The target was a cytoplasmic protein from Gammaproteobacteria, or possibly one domain of it.

Target sequence: MTSKISEIYRYSSQHRTLLQQSERCGCFYCLETFAYSEIEDWCDNEQTAICPYCGIDAVLGSAAVEEFSPELLQAMQAVYFG

Starting nanobody, numbered sequentially along the chain: EVQLVESGGGLVQTGDSLRLSCAASGSTSGISIMAWFRQAPGKQRELVARVTRDGNTRYADFAKVRFTISRDTAKQTVYLQMSSLRPEDTAVYYCAVFTSKGPYWGQGTQVTVSS

Folding the sequences together gives this model.
Amino acid sequence: MTSKISEIYRYSSQHRTLLQQSERCGCFYCLETFAYSEIEDWCDNEQTAICPYCGIDAVLGSAAVEEFSPELLQAMQAVYFG
Amino acid sequence: EVQLVESGGGLVQTGDSLRLSCAASGSTSGISIMAWFRQAPGKQRELVARVTRDGNTRYADFAKVRFTISRDTAKQTVYLQMSSLRPEDTAVYYCAVFTSKGPYWGQGTQVTVSS
Repeated sequence: MTSKISEIYRYSSQHRTLLQQSERCGCFYCLETFAYSEIEDWCDNEQTAICPYCGIDAVLGSAAVEEFSPELLQAMQAVYFG
Repeated sequence: EVQLVESGGGLVQTGDSLRLSCAASGSTSGISIMAWFRQAPGKQRELVARVTRDGNTRYADFAKVRFTISRDTAKQTVYLQMSSLRPEDTAVYYCAVFTSKGPYWGQGTQVTVSS
């Protein structure tokens, strides 16, 4: 569980291409979901997204995982943000 | 790996100011965002403010007017200047940094604001 979550976490940075290919993006801090086009700020040489709602770089794209869901985002929130 | 050391917390009265500091050491070149979170008893940890490597800041609504985050990239240190403190600000304040291997958290520093 934790190790599977930690593997998914690797797709939350330097992931712009994956986000461009994602039907939905989501933040595992604030749990908001959004389209790639809603992302306004970037870090890591514009390759890592910053959540447009909360400002944390905790963004995951649906293309990065087989089961993109609110439950996944909630699980990651619990692991990384408590 | 990154190690974080917070300081500056304490017991103060309503209306007082405090400055929190957090120094990062270890593998710090990969740190893009430094942040402060807080957690009051029985509540979820919540973002207070964060600052990017370029100095761009964002604040929670409750912090926008009264708190200022700043970052000294040369020292890999993040600060939170808190003013006009209220009892509702009572919490453990945590420093956080974000890297490709995960967030790293400090041990927390207690801020207690009495009326």

All structures and changes in binding were computed, and none was measured in the laboratory.

The I33L/K101Y variant was predicted to bind more strongly than the starting nanobody, which could not be placed reliably on the target. L33, in CDR1, rested against the target's D57, while Y101, in CDR3, grazed the helical target residues Y9 and R10. Either swap might have helped settle the complex, and the pair became the parent for further changes.

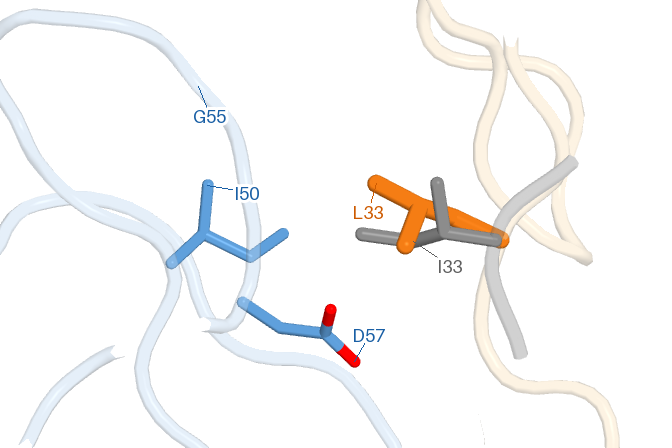
I33L near target residues I50, G55 and D57, with the old side chain in gray, the new one in orange and the target in blue. Each close-up shows one of several predicted models, with close polar atoms joined by dashes; only those that persist from model to model count as bonds in the text.

In predicted binding, the S100G/P103A variant was severely impaired, with no well-defined complex. In the parent's CDR3, S100 had only brushed the target, but P103 had lain against its Y9 and Y80. Removing the proline ring may have cost aromatic packing, and both swaps could have loosened the loop.

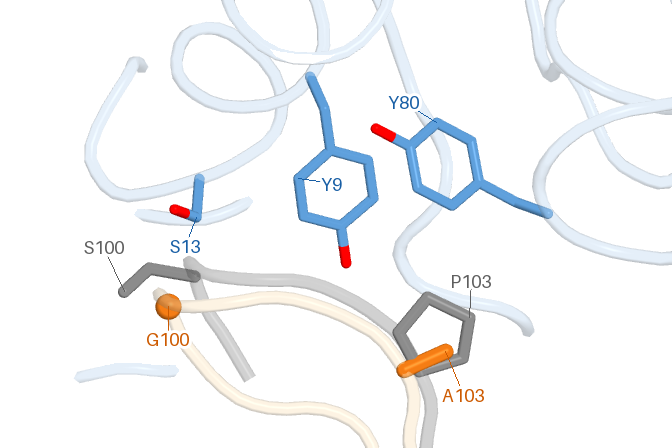
S100G and P103A laid onto the parent's pose, beside target Y9, S13 and Y80.

Assessed next, the G102M variant was expected to bind far less strongly than the parent. G102 had made only glancing contact with the target's Y9, yet methionine left the binding mode unresolved. A long, nonpolar side chain may have suited this part of CDR3 poorly.

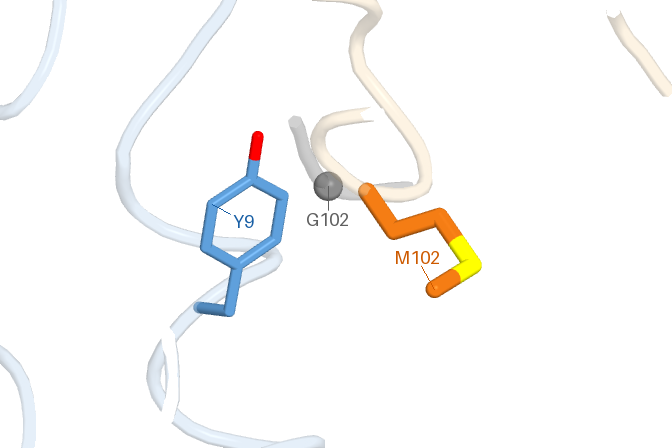
G102M beside target Y9.

Swapping in L33G and Y101K left a much weaker predicted binder, without a dependable placement. Glycine removed the side chain that had met the target's D57, and lysine restored a positive charge where Y101 had approached the target's R10. Lost packing and charge repulsion were both plausible causes.

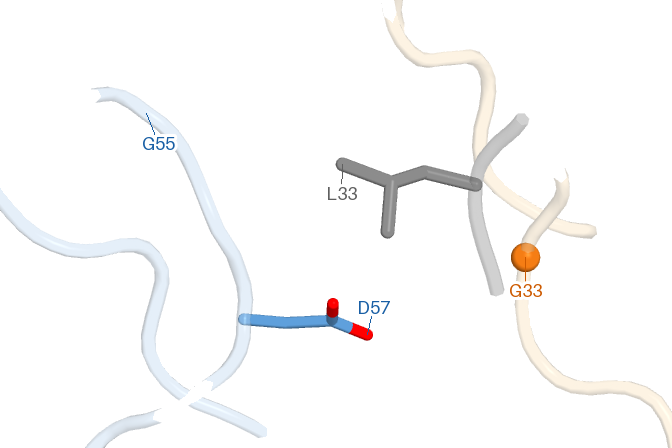
L33G near target G55 and D57.

The S100V/G102E pair sharply weakened predicted affinity, and no clear complex emerged. Both original residues had lain lightly against the target around Y9. Added bulk or the new charge may have disturbed CDR3, but such faint contacts offered little explanation.

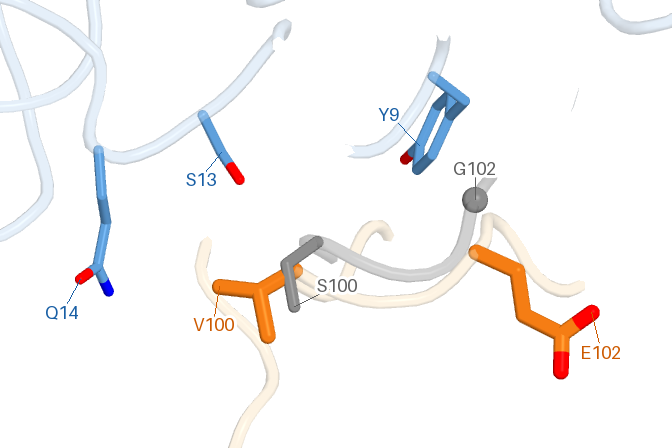
S100V and G102E near target Y9, S13 and Q14.

With T99P and G102Q, the computed outcome was a decline in binding. The backbone of T99 had hydrogen-bonded to the target's Y9, whereas P99, which lacks an amide hydrogen, merely skimmed the target's D44 and D57. Q102 made no lasting contact. The binder's L47 gained packing against target C54, but its S32 lost a hydrogen bond to D57, suggesting a shift across the interface.

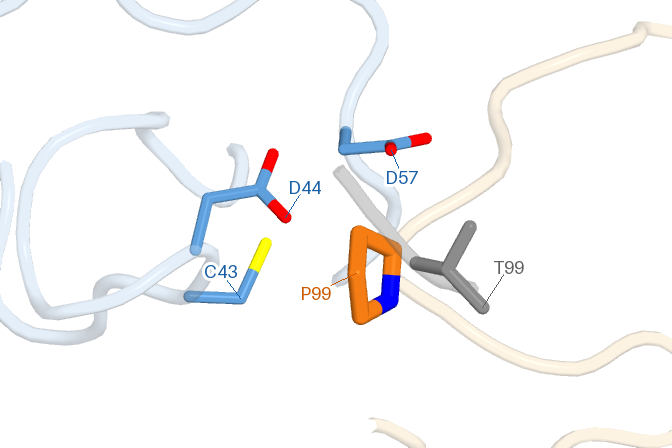
T99P near target C43, D44 and D57, with the parent laid onto the new pose.

The R50Y variant was predicted to bind much less strongly. In CDR2, R50 had lain along the target's G55 and I56 and hydrogen-bonded to the G55 backbone. With tyrosine the placement became uncertain, probably because a rigid ring could not reproduce the reach and hydrogen bonding of arginine along this loop.

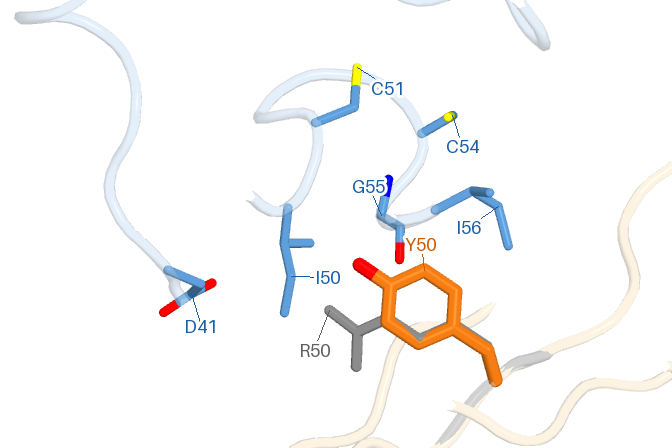
R50Y laid onto the parent's pose, near target C54, G55 and I56.

For the R58T/F98Y variant, modelled binding was badly impaired and no convincing complex formed. R58, in CDR2, had hydrogen-bonded to the backbone of target Y53 and covered C54 and G55, a span probably beyond threonine. F98, in CDR3, had nestled against target I56, D57 and F81, where an added hydroxyl might not have fitted. The two effects could not be separated.

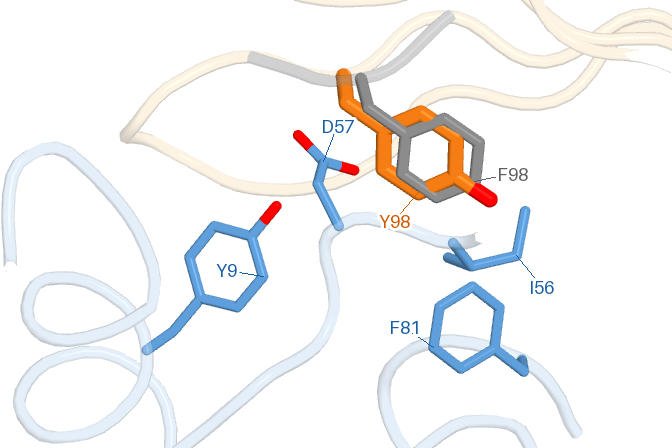
F98Y among target Y9, I56, D57 and F81.

When R50Y was combined with S100M, the variant was again expected to bind far more weakly than the parent, with no settled orientation. Losing the arginine's hold on target G55 and I56 had been damaging enough alone, so little could be learned about methionine at the lightly engaged position 100.

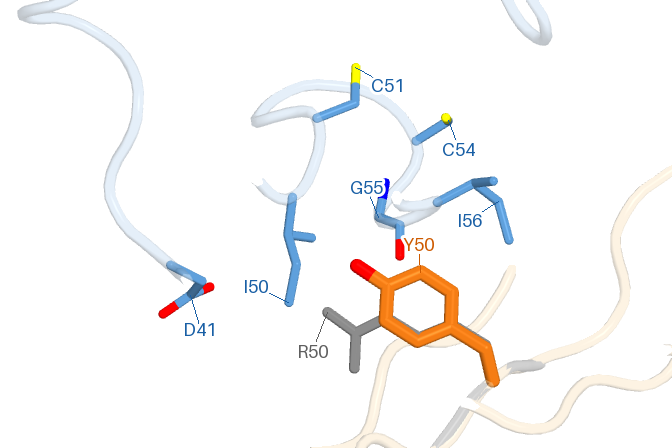
R50Y from the double variant, laid onto the parent's pose near target C54, G55 and I56.

Swapping in S32R gave a much stronger predicted binder. S32, in CDR1, had offered a hydrogen bond to the target's D57. R32 formed salt bridges with both D44 and D57 and packed against target C43, D44 and T48. Its length and positive charge appeared well matched to these acidic loops, and this variant became the parent.

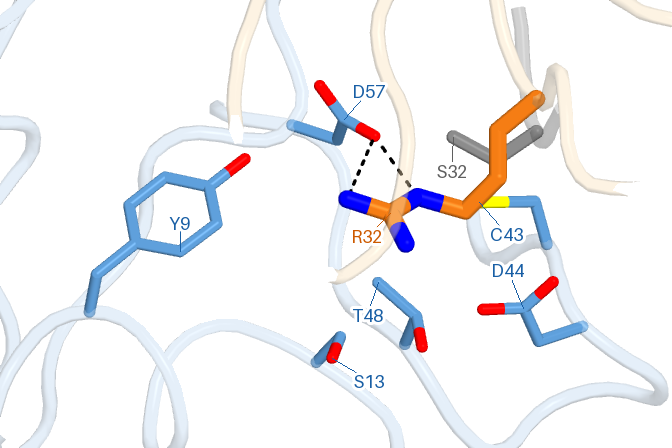
S32R near target C43, D44, T48 and D57.

Together, G102F and P103M greatly reduced predicted affinity and left the complex ill-defined. In the new parent, the backbone of G102 had hydrogen-bonded to target Y9, while P103 still lay against Y9 and Y80. Adjacent large side chains may have crowded this stretch of CDR3 out of position.

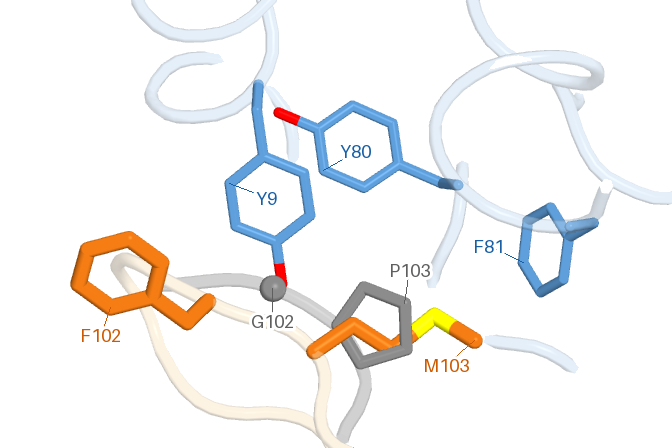
G102F and P103M beside target Y9, Y80 and F81.

The single swap F98V brought a steep decline in computed binding. No reliable arrangement remained once the ring that had touched target I56, D57 and F81 was gone. Valine presumably left space unfilled while offering no polar interaction in return.

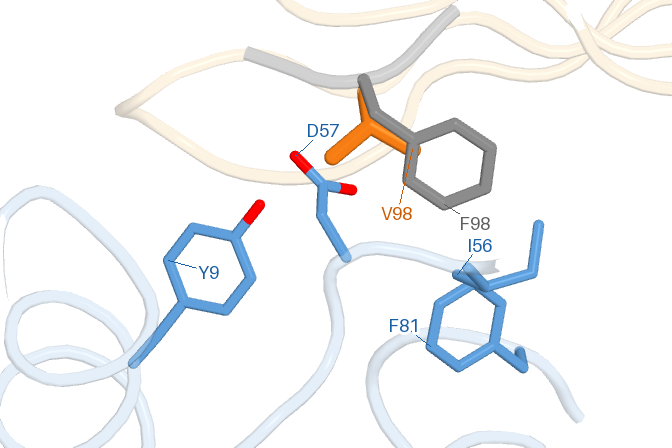
F98V among target Y9, I56, D57 and F81.

The F98T/P103I variant was predicted to bind more strongly. T98, though similar in size to valine, had a hydroxyl and hydrogen-bonded to the target's D57 while packing against it. I103 kept the proline's contacts with target Y9 and Y80 and also reached F81, previously touched by F98. The swaps thus seemed complementary, although neither was tested alone. R32 lost its contact with target C43, and the pair was carried forward.

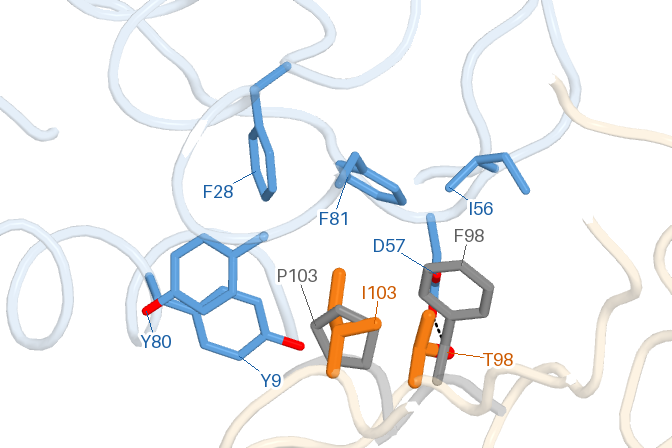
F98T and P103I near target Y9, D57, Y80 and F81.

Binding of the R32S/L33I variant was predicted to be heavily impaired. Restoring these starting residues removed the salt bridges to target D44 and D57 and altered the side chain now lying against I56 and D57. The complex lost definition altogether. Since S32 had allowed a defined complex earlier, isoleucine's different branching or the remodelled CDR3 may also have mattered.

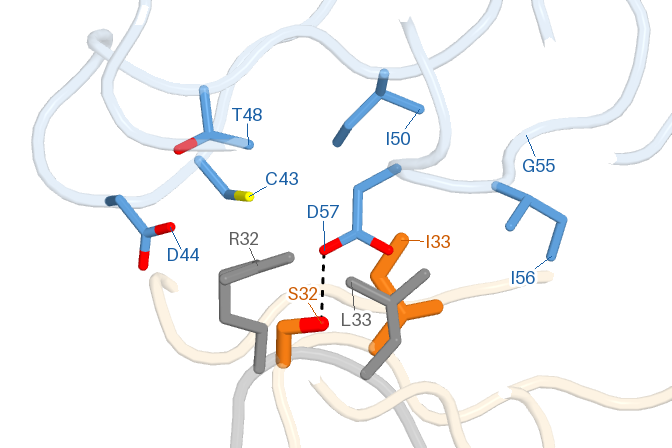
R32S and L33I near target D44, T48, I56 and D57.

On assessment, the R32H variant was expected to bind about as strongly as the parent. Histidine replaced the salt bridges with hydrogen bonds to the same target residues, D44 and D57, and touched C43 instead of T48. The binder's S100 also gained a hydrogen bond to target S13. Engaging both aspartates apparently mattered more than a full positive charge. The parent kept R32.

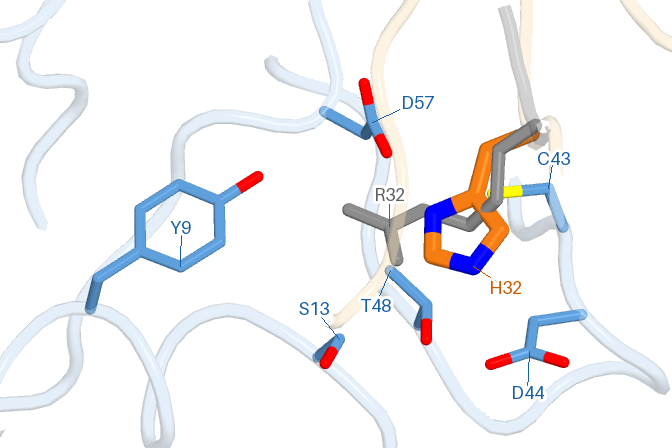
R32H near target C43, D44, T48 and D57.

Swapping in L33Y produced a far weaker predicted binder that could not be positioned with confidence. Leucine had fitted against the target's I56 and D57, and the larger, flatter tyrosine was probably too bulky for that space.

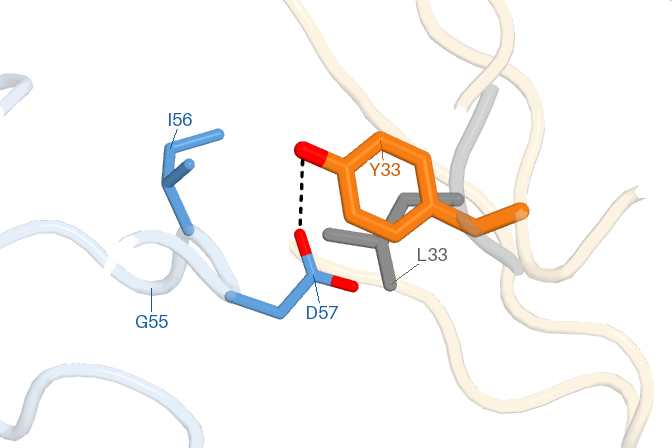
L33Y beside target G55, I56 and D57.

The G102N swap improved predicted affinity. N102 retained glycine's backbone hydrogen bond to the target's Y9, so the contacts did not explain the gain. Asparagine tolerates some backbone conformations otherwise typical of glycine, and may have steadied the loop where the longer residues, tried in earlier parents, could not. This variant became the parent.

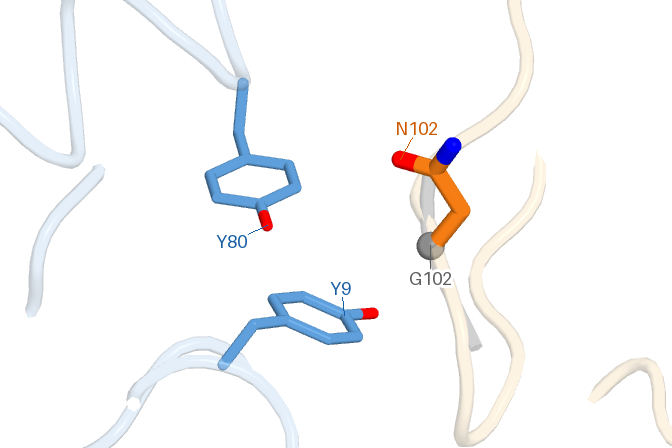
G102N beside target Y9 and Y80.

Introducing T98L and Y101E caused a large decline in modelled binding. L98 lost the hydrogen bond to target D57 and only skirted I56 and D57. E101 gave up tyrosine's packing against target R10 and scarcely reached Y9, with no salt bridge despite its charge. The binder's R32 also lost its links to target D44 and T48, and R50 its packing on G55, so the disturbance extended beyond CDR3.

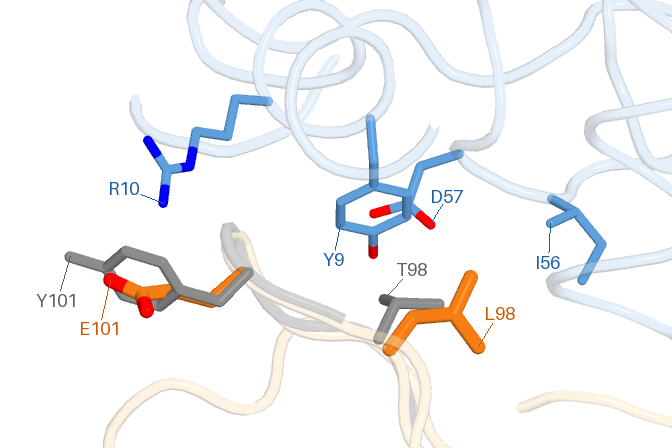
T98L and Y101E near target Y9, R10, I56 and D57.

The best design was therefore the G102N variant, which combined S32R, I33L, F98T, K101Y, G102N and P103I. It had a confidently modelled interface and was predicted to bind far more strongly than the starting nanobody.

Final sequence: EVQLVESGGGLVQTGDSLRLSCAASGSTSGIRLMAWFRQAPGKQRELVARVTRDGNTRYADFAKVRFTISRDTAKQTVYLQMSSLRPEDTAVYYCAVTTSYNIYWGQGTQVTVSS

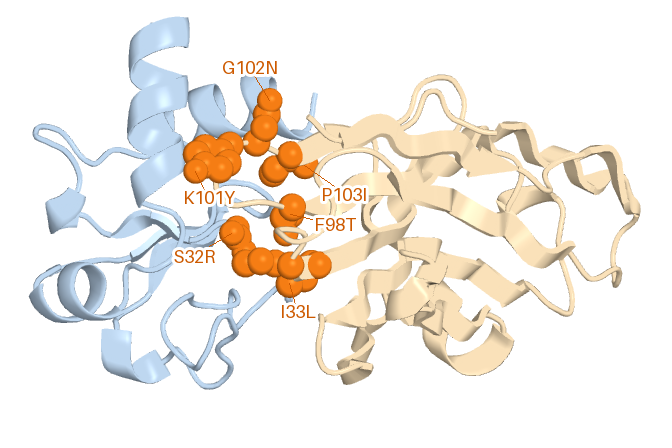
The final complex, with the target in pale blue, the binder in pale orange and side chains that differ from the start as orange spheres.

Overall, the predictions favored a binder that engaged the target's acidic loops, exposed backbone and aromatic residues together. Target D44 and D57 were best met by arginine or histidine at binder position 32, with leucine at 33 against I56 and D57. T98 added a hydrogen bond to D57, though it was seen only alongside I103. The target backbone at G55 and Y53 was held by the long hydrogen-bond donors R50 and R58.

On the aromatic side, the models favored isoleucine at 103 against target Y9, Y80 and F81, tyrosine at 101 against R10, and a CDR3 whose backbone could bond to Y9 through T99 and N102. The unchanged framework completed the interface, with binder F37 against target Y29 and F81, L47 against Y29 and I56, and W105 against F81 and the Y80 backbone.

The predictions argued most directly against tyrosine at 33 or 50, methionine at 102, and valine at 98 while P103 remained. Less certainly, because they came only in pairs, they disfavored proline at 99, a charge at 101, other long or bulky residues at 102, and replacement of R58 or S100.